Researcher: The target is a heavy-metal cation transporting ATPase from Bacillaceae, possibly a single domain of it: MKEMTIFIKEATSEQPVQTLETILMKMDGIERALVDIEDGEVKITYNENQLSQEQIFLRIKQSGMHPSDGGQ

The starting nanobody is: QVQLVESGGGLVQAGGSLRLSCAASGSISSIDVLGWYRQAPGKQRELVAVILRGVYTDYADSVEGRSTISSDNAKNTVYLQLSSLKPEDTAVYYCNAEKFAGPTFVIEEEYWGQGTQVTVSS

Co-folded model of the target and the binder:
Amino acid sequence: MKEMTIFIKEATSEQPVQTLETILMKMDGIERALVDIEDGEVKITYNENQLSQEQIFLRIKQSGMHPSDGGQ
Amino acid sequence: QVQLVESGGGLVQAGGSLRLSCAASGSISSIDVLGWYRQAPGKQRELVAVILRGVYTDYADSVEGRSTISSDNAKNTVYLQLSSLKPEDTAVYYCNAEKFAGPTFVIEEEYWGQGTQVTVSS
Repeated sequence: MKEMTIFIKEATSEQPVQTLETILMKMDGIERALVDIEDGEVKITYNENQLSQEQIFLRIKQSGMHPSDGGQ
Repeated sequence: QVQLVESGGGLVQAGGSLRLSCAASGSISSIDVLGWYRQAPGKQRELVAVILRGVYTDYADSVEGRSTISSDNAKNTVYLQLSSLKPEDTAVYYCNAEKFAGPTFVIEEEYWGQGTQVTVSS
């Protein structure tokens, strides 16, 4: 298991967070996703033998969500 | 600086095919994400297809199975092949390029083309 961290602009309100969690939890190899709605930080625990960070990123991007630079 | 110019749009009958091209003024080998978006009148712009570092691809559900994105670094061009075209594919198609700020997925630079019209007649 590995963890990736990504900031997502939309992940600061309830409805986009529920959408994001639904999309991620459908992916085989995702263990969990933790969202901090105060800054849109998403910590994703995944099986690196099933998924790459690139695949997770592309699925998030496909959902219409926008990565951000976070809190610096 | 990268400038993007789309071509290959036009009028096509349903069931037909098109190949869209996006020529870059700079090298695309330094670009991390290349993508095609589309926007139909009165709708939000949506991601159609994306390729990350020439390897990882993903497609919108609406075009999965009938679209292919590819890139050619030697020609500084990204392509979108569309087949089995439907009237709902009618839109302005935009090429997009993004560069990451480092080893993360944080976007540092983003470039858009002017768009090319695709019209699918029923």

Modeller: All structures and outcomes here are computed predictions, untested by experiment.

Researcher: Numbering each chain sequentially, what does Arg53Phe/Phe105Leu do?

Modeller: It ranks worse. In the starting nanobody, CDR2 Arg53 only grazes target Glu54, while CDR3 Phe105 lies against target Met4, Ile6, Gln53 and Phe57. Leucine may cover that largely hydrophobic patch poorly, but the mutant has no reliable pose to show it.

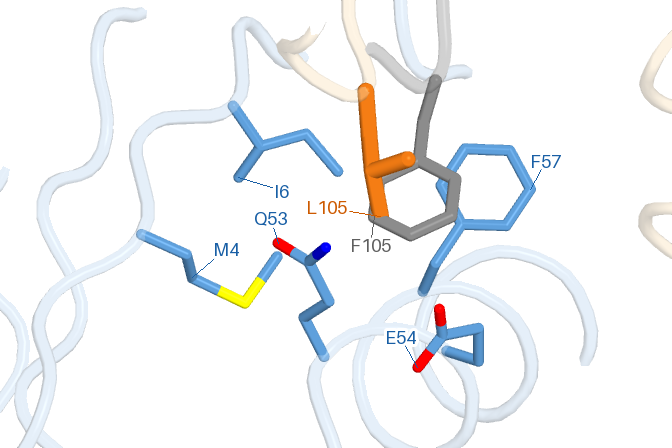
Phe105Leu near target Met4, Ile6 and Phe57, with the old side chain gray, the new one orange and target residues blue. In every panel, a dashed line is a polar contact in that particular model; the text follows the consensus of the predictions, so the two can differ.

Researcher: What about Leu52Trp?

Modeller: Predicted binding is greatly reduced. CDR2 Leu52 rests on Glu54 and Leu58 of the target helix. Tryptophan may be too bulky in these surroundings, though its placement is uncertain.

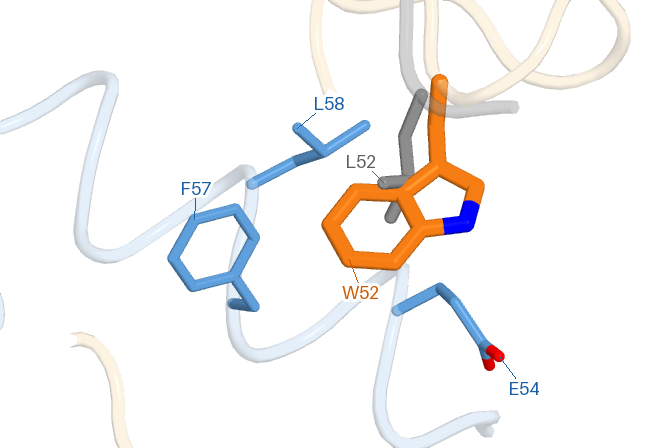
Leu52Trp laid onto the earlier pose, beside target Glu54, Phe57 and Leu58.

Researcher: And Leu52Glu/Asp58Asn/Tyr59Phe, all in CDR2?

Modeller: The calculation strongly disfavors it and finds no dependable pose. Glutamate would bring a like charge near target Glu54, and asparagine cannot keep Asp58's salt bridge to target Arg59. Tyr59 hydrogen-bonds to target Gln62 through its backbone, so losing its hydroxyl seems less important.

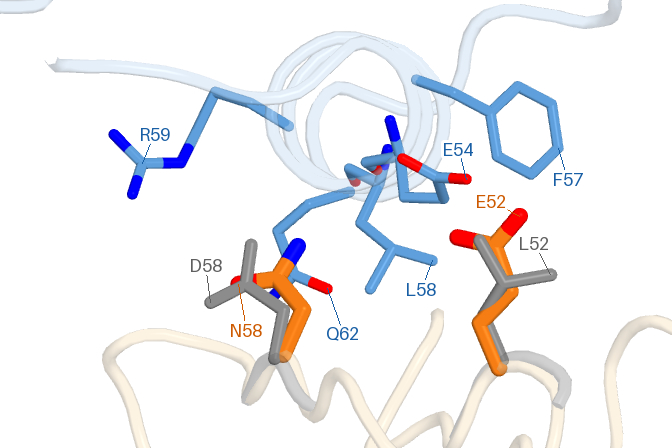
Leu52Glu/Asp58Asn laid onto the earlier pose, near target Glu54, Leu58 and Arg59.

Researcher: How does Ile31Leu/Ala101Arg fare?

Modeller: It ranks far better and becomes the working design. CDR1 position 31 has no persistent target contact before or after. Ala101 in CDR3 has none either, but the long, positive arginine forms a salt bridge with Asp69 in a target loop. That is a plausible contribution, although neither substitution is tested alone.

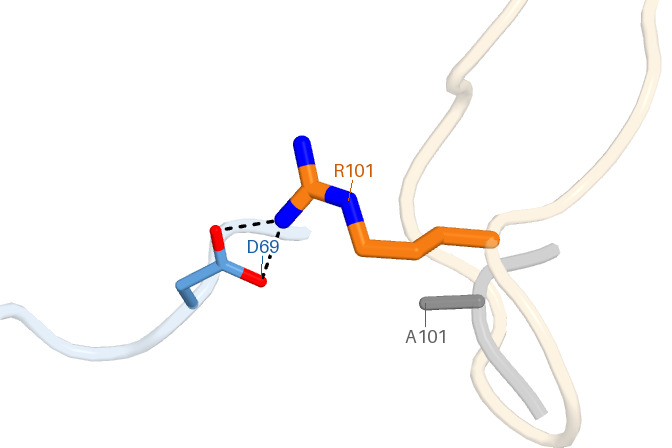
Ala101Arg beside target Asp69.

Researcher: What happens with Tyr56Trp/Asp58Gly/Arg101Phe?

Modeller: This mutant is expected to hurt. CDR2 Trp56 keeps tyrosine's contacts with target Glu54 and Gln55, but not Ser52. Gly58 and Phe101 give up the salt bridges to target Arg59 and Asp69, and CDR3 loses packing on target Ile6 and Pro67. Binder Arg53 gains a salt bridge to target Glu54, and Phe105 a backbone hydrogen bond to target Ser68, apparently too little to compensate.

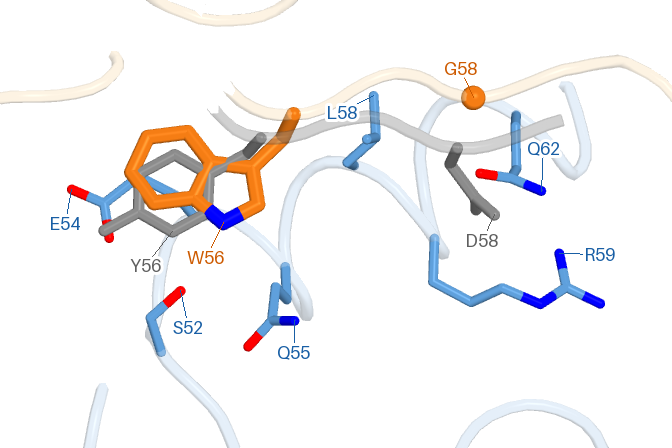
Tyr56Trp/Asp58Gly near target Glu54, Gln55, Leu58 and Arg59.

Researcher: And Leu52Glu/Arg53Gln/Phe105Tyr?

Modeller: It ranks much worse, with no trustworthy pose. Binder Arg53 has no stable contact to lose, but Leu52 and Phe105 both touch target Phe57 and its neighbors. Adding a charge and a hydroxyl against that nonpolar surface may be costly.

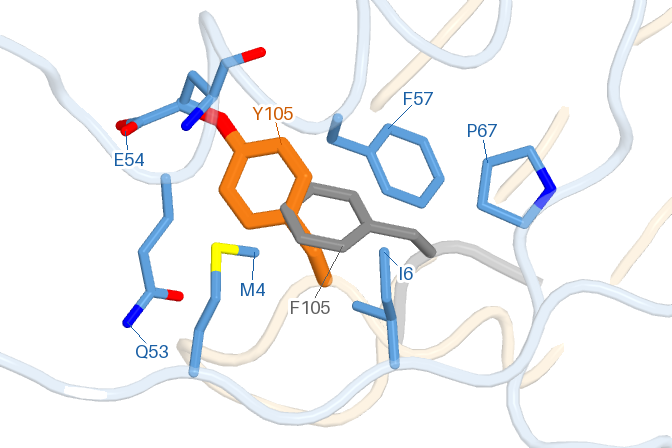
Phe105Tyr among target Met4, Ile6, Phe57 and Pro67.

Researcher: What about Glu98Asn/Phe105Tyr/Val106Ile in CDR3?

Modeller: Predicted binding is sharply reduced. Asparagine removes the charge that pairs Glu98 with target Lys61, tyrosine makes ring 105 more polar, and isoleucine enlarges a side chain lying against target Pro67, Ser68 and Asp69. Any of these could contribute, and the mutant's pose is unresolved.

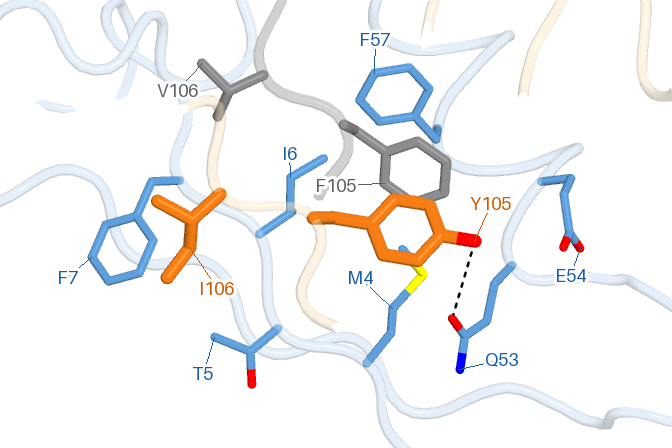
Phe105Tyr/Val106Ile near target Met4, Ile6, Phe7 and Phe57.

Researcher: Does Ile107Val change anything?

Modeller: It is favored by the calculation and joins the working design. Neither side chain at this CDR3 position touches the target consistently, so the contacts do not explain the gain.

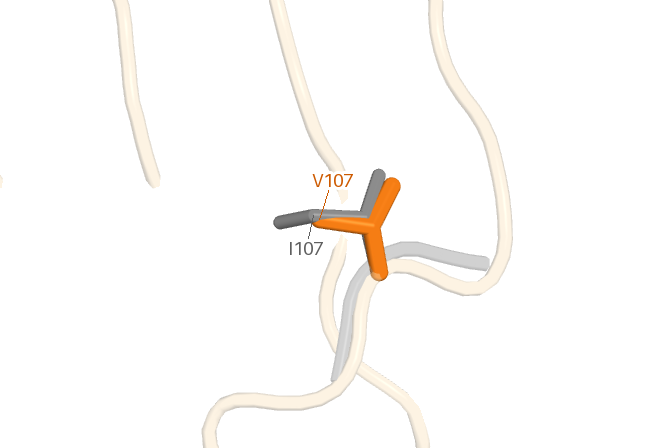
Ile107Val, with no target residue close enough to draw.

Researcher: How does Leu52Trp do on this background?

Modeller: It ranks far worse. Tryptophan keeps leucine's contacts with target Glu54 and Leu58 but loses Phe57. Binder Val33 trades target Phe57 and Lys61 for Leu58, and binder Val50 also loses Lys61. The larger ring seems to disturb how its neighbors meet the helix.

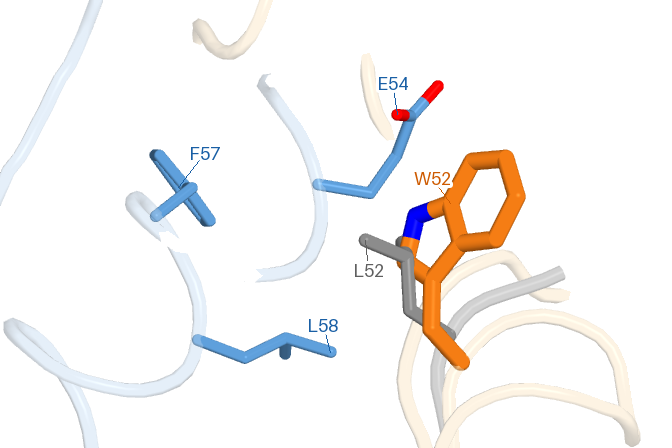
Leu52Trp beside target Glu54, Phe57 and Leu58.

Researcher: And Asp58Glu?

Modeller: Predicted binding is essentially unchanged, so the working design keeps aspartate. Glutamate preserves the salt bridge to target Arg59 and contact with Leu58, adding packing on Arg59 and Gln62. Binder Val33 and Val50 lose helix contacts, which may offset that.

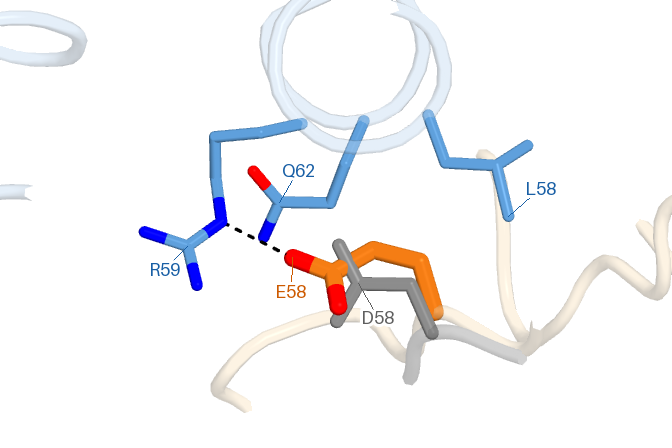
Asp58Glu beside target Leu58, Arg59 and Gln62.

Researcher: What does Tyr59Glu/Phe100Trp/Phe105Tyr do?

Modeller: It is expected to hurt considerably. Binder Tyr59 only brushes target Gln62, whereas Phe100 and Phe105 both meet target Phe57. Enlarging both rings might crowd that spot, but no credible pose emerges to confirm this.

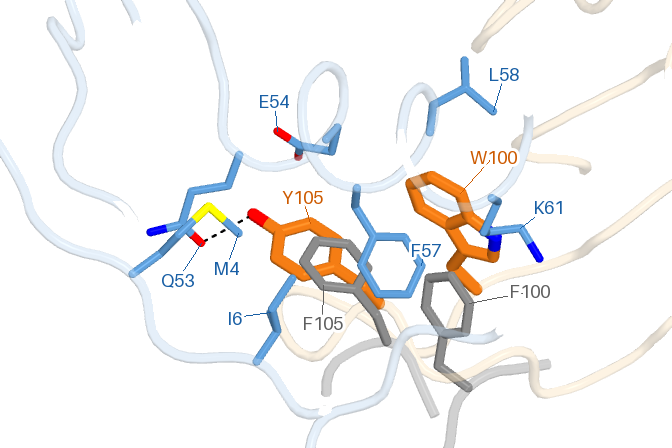
Phe100Trp/Phe105Tyr near target Met4, Ile6, Phe57 and Lys61.

Researcher: And Phe105His alone?

Modeller: The calculation heavily disfavors it and cannot place the nanobody with confidence. Phenylalanine spans target Met4, Ile6, Gln53, Phe57 and Pro67, a patch that probably suits histidine's smaller, polar ring poorly.

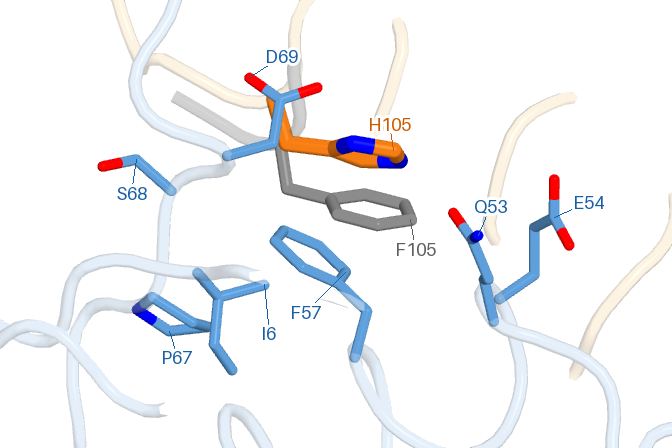
Phe105His near target Ile6, Gln53, Phe57 and Pro67.

Researcher: What about Leu52Trp/Arg53His/Phe100Val?

Modeller: Predicted binding is improved, and all three enter the working design. Trp52 now retains leucine's contacts with target Glu54, Phe57 and Leu58. His53 loses arginine's faint touch on Glu54, and Val100 only skims Phe57. Binder Asp58 gains packing on target Arg59 and Gln62, plus a backbone hydrogen bond to Gln62. Since Leu52Trp alone is disfavored, shrinking position 100 may make room for it, although His53 could also matter.

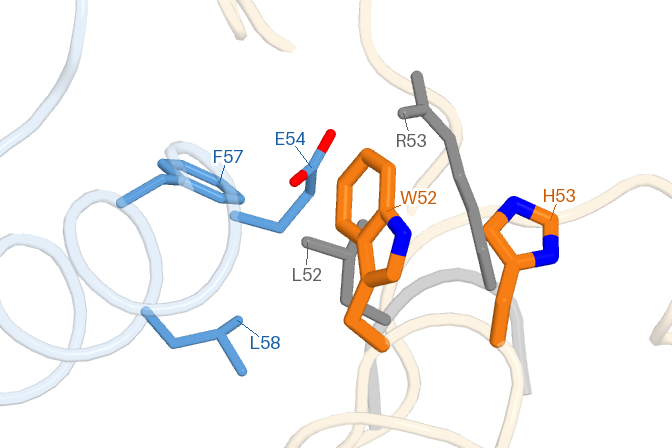
Leu52Trp/Arg53His near target Glu54, Phe57 and Leu58.

Researcher: How does Asp58Gly/Phe105Tyr compare?

Modeller: It ranks much worse. Glycine loses aspartate's salt bridge, hydrogen bond and packing, leaving a light touch on target Gln62, to which binder Tyr59 gains a backbone hydrogen bond. Tyr105 hydrogen-bonds to target Gln53 and Glu54 but loses packing on Glu54 and Pro67. The new bonds apparently cannot cover the losses.

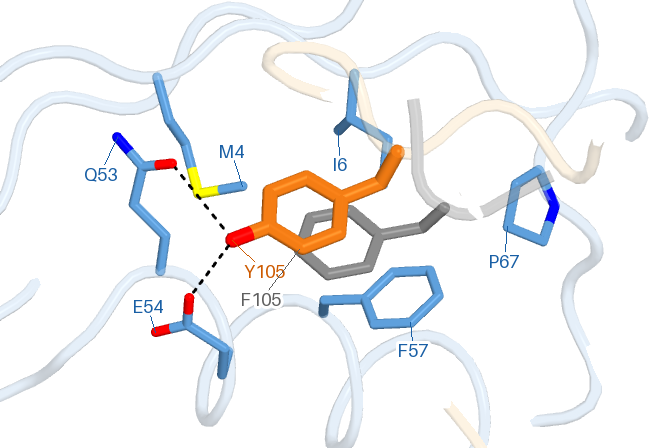
Phe105Tyr among target Gln53, Glu54, Phe57 and Pro67.

Researcher: And Trp52Tyr/Asp58Glu?

Modeller: This pair is strongly disfavored, and its pose is uncertain. Tyrosine may cover target Glu54, Phe57 and Leu58 less well than tryptophan. Asp58Glu is neutral on the earlier background, but here it could upset aspartate's added contacts with target Arg59 and Gln62.

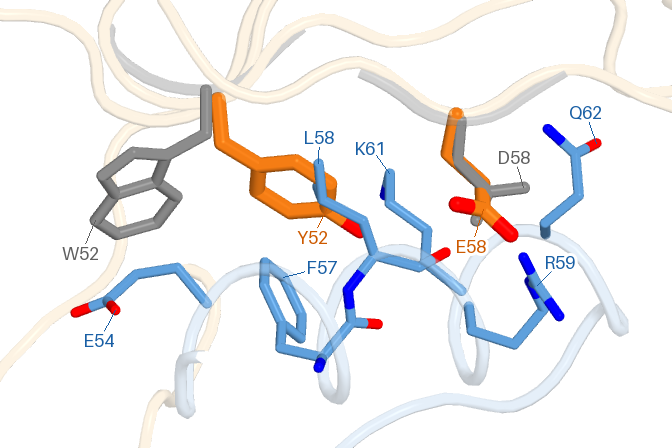
Trp52Tyr/Asp58Glu laid onto the earlier pose, near target Phe57, Leu58, Arg59 and Gln62.

Researcher: What does Phe105Leu do by itself?

Modeller: Predicted binding is greatly reduced. Leucine keeps target Gln53 and Phe57 but loses Met4, Ile6, Glu54 and Pro67, suggesting that hydrophobicity without the ring's reach is insufficient. Binder Val50 and Asp58 also lose contacts, while gains elsewhere include a hydrogen bond from binder Tyr37 to target Lys61.

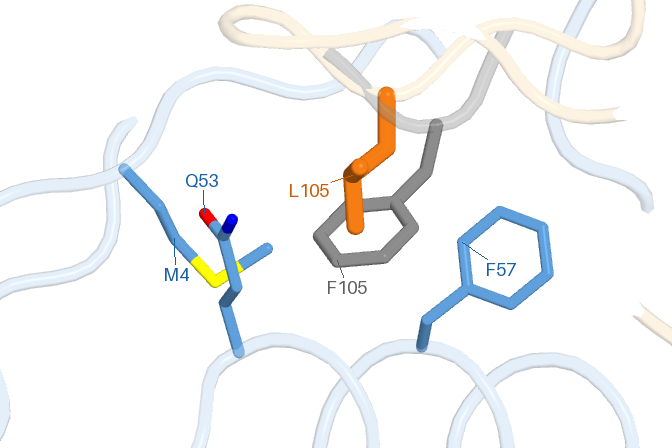
Phe105Leu near target Met4, Gln53 and Phe57, with the old binder laid onto the new pose.

Researcher: And Trp52Arg/Asp58Tyr/Tyr59Asp?

Modeller: It ranks far worse, without a convincing pose. Arginine would put a charge against target Phe57 and Leu58, and tyrosine cannot replace the salt bridge to target Arg59. Binder Tyr59 has only marginal contact with target Gln62, so its part is unclear.

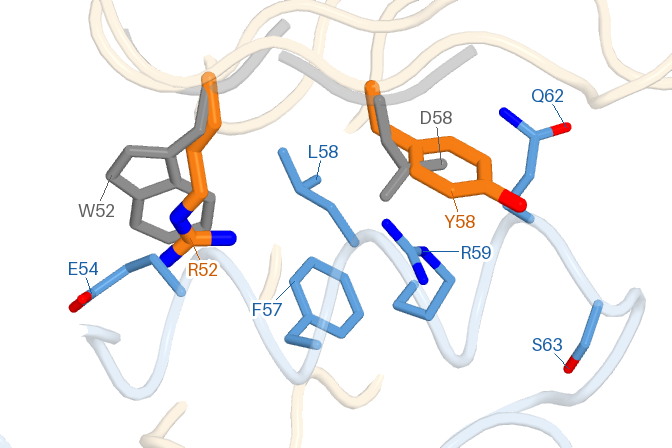
Trp52Arg/Asp58Tyr laid onto the earlier pose, near target Glu54, Phe57, Leu58 and Arg59.

Researcher: Which design is best overall?

Modeller: The one carrying Ile31Leu/Leu52Trp/Arg53His/Phe100Val/Ala101Arg/Ile107Val ranks far better than the start and has a confidently predicted interface: QVQLVESGGGLVQAGGSLRLSCAASGSISSLDVLGWYRQAPGKQRELVAVIWHGVYTDYADSVEGRSTISSDNAKNTVYLQLSSLKPEDTAVYYCNAEKVRGPTFVVEEEYWGQGTQVTVSS

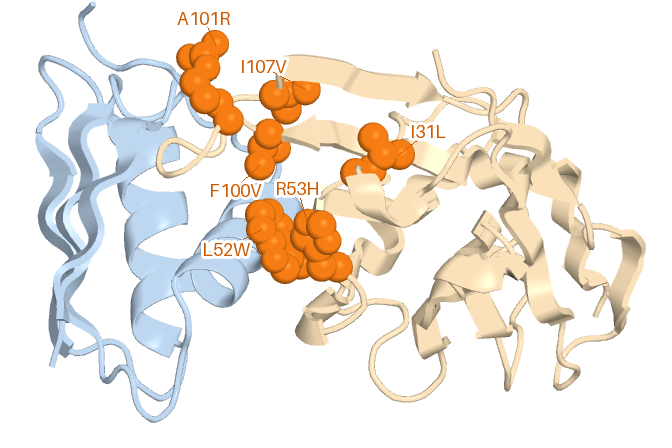
The final complex, with the target pale blue, the binder pale orange and side chains that differ from the start as orange spheres.

Researcher: What does this target want from a binder?

Modeller: The predictions favor hydrophobic packing around target Phe57 and Leu58, flanked by complementary charges. The clearest preference is phenylalanine at binder position 105, reaching target Met4, Ile6 and Pro67. Position 52 suits leucine, or tryptophan when accompanied by His53 and Val100. Binder Val33, Leu47, Val50, Tyr56 and Val106 complete the packing.

The favored design pairs an acid at 58 with target Arg59, Glu98 with target Lys61, and Arg101 with target Asp69, though no mutant isolates the value of those bridges.

The predictions argue against removing those charges, charging position 52, or adding Trp52 alone. At 105 they disfavor leucine and histidine, as well as every tested combination containing tyrosine.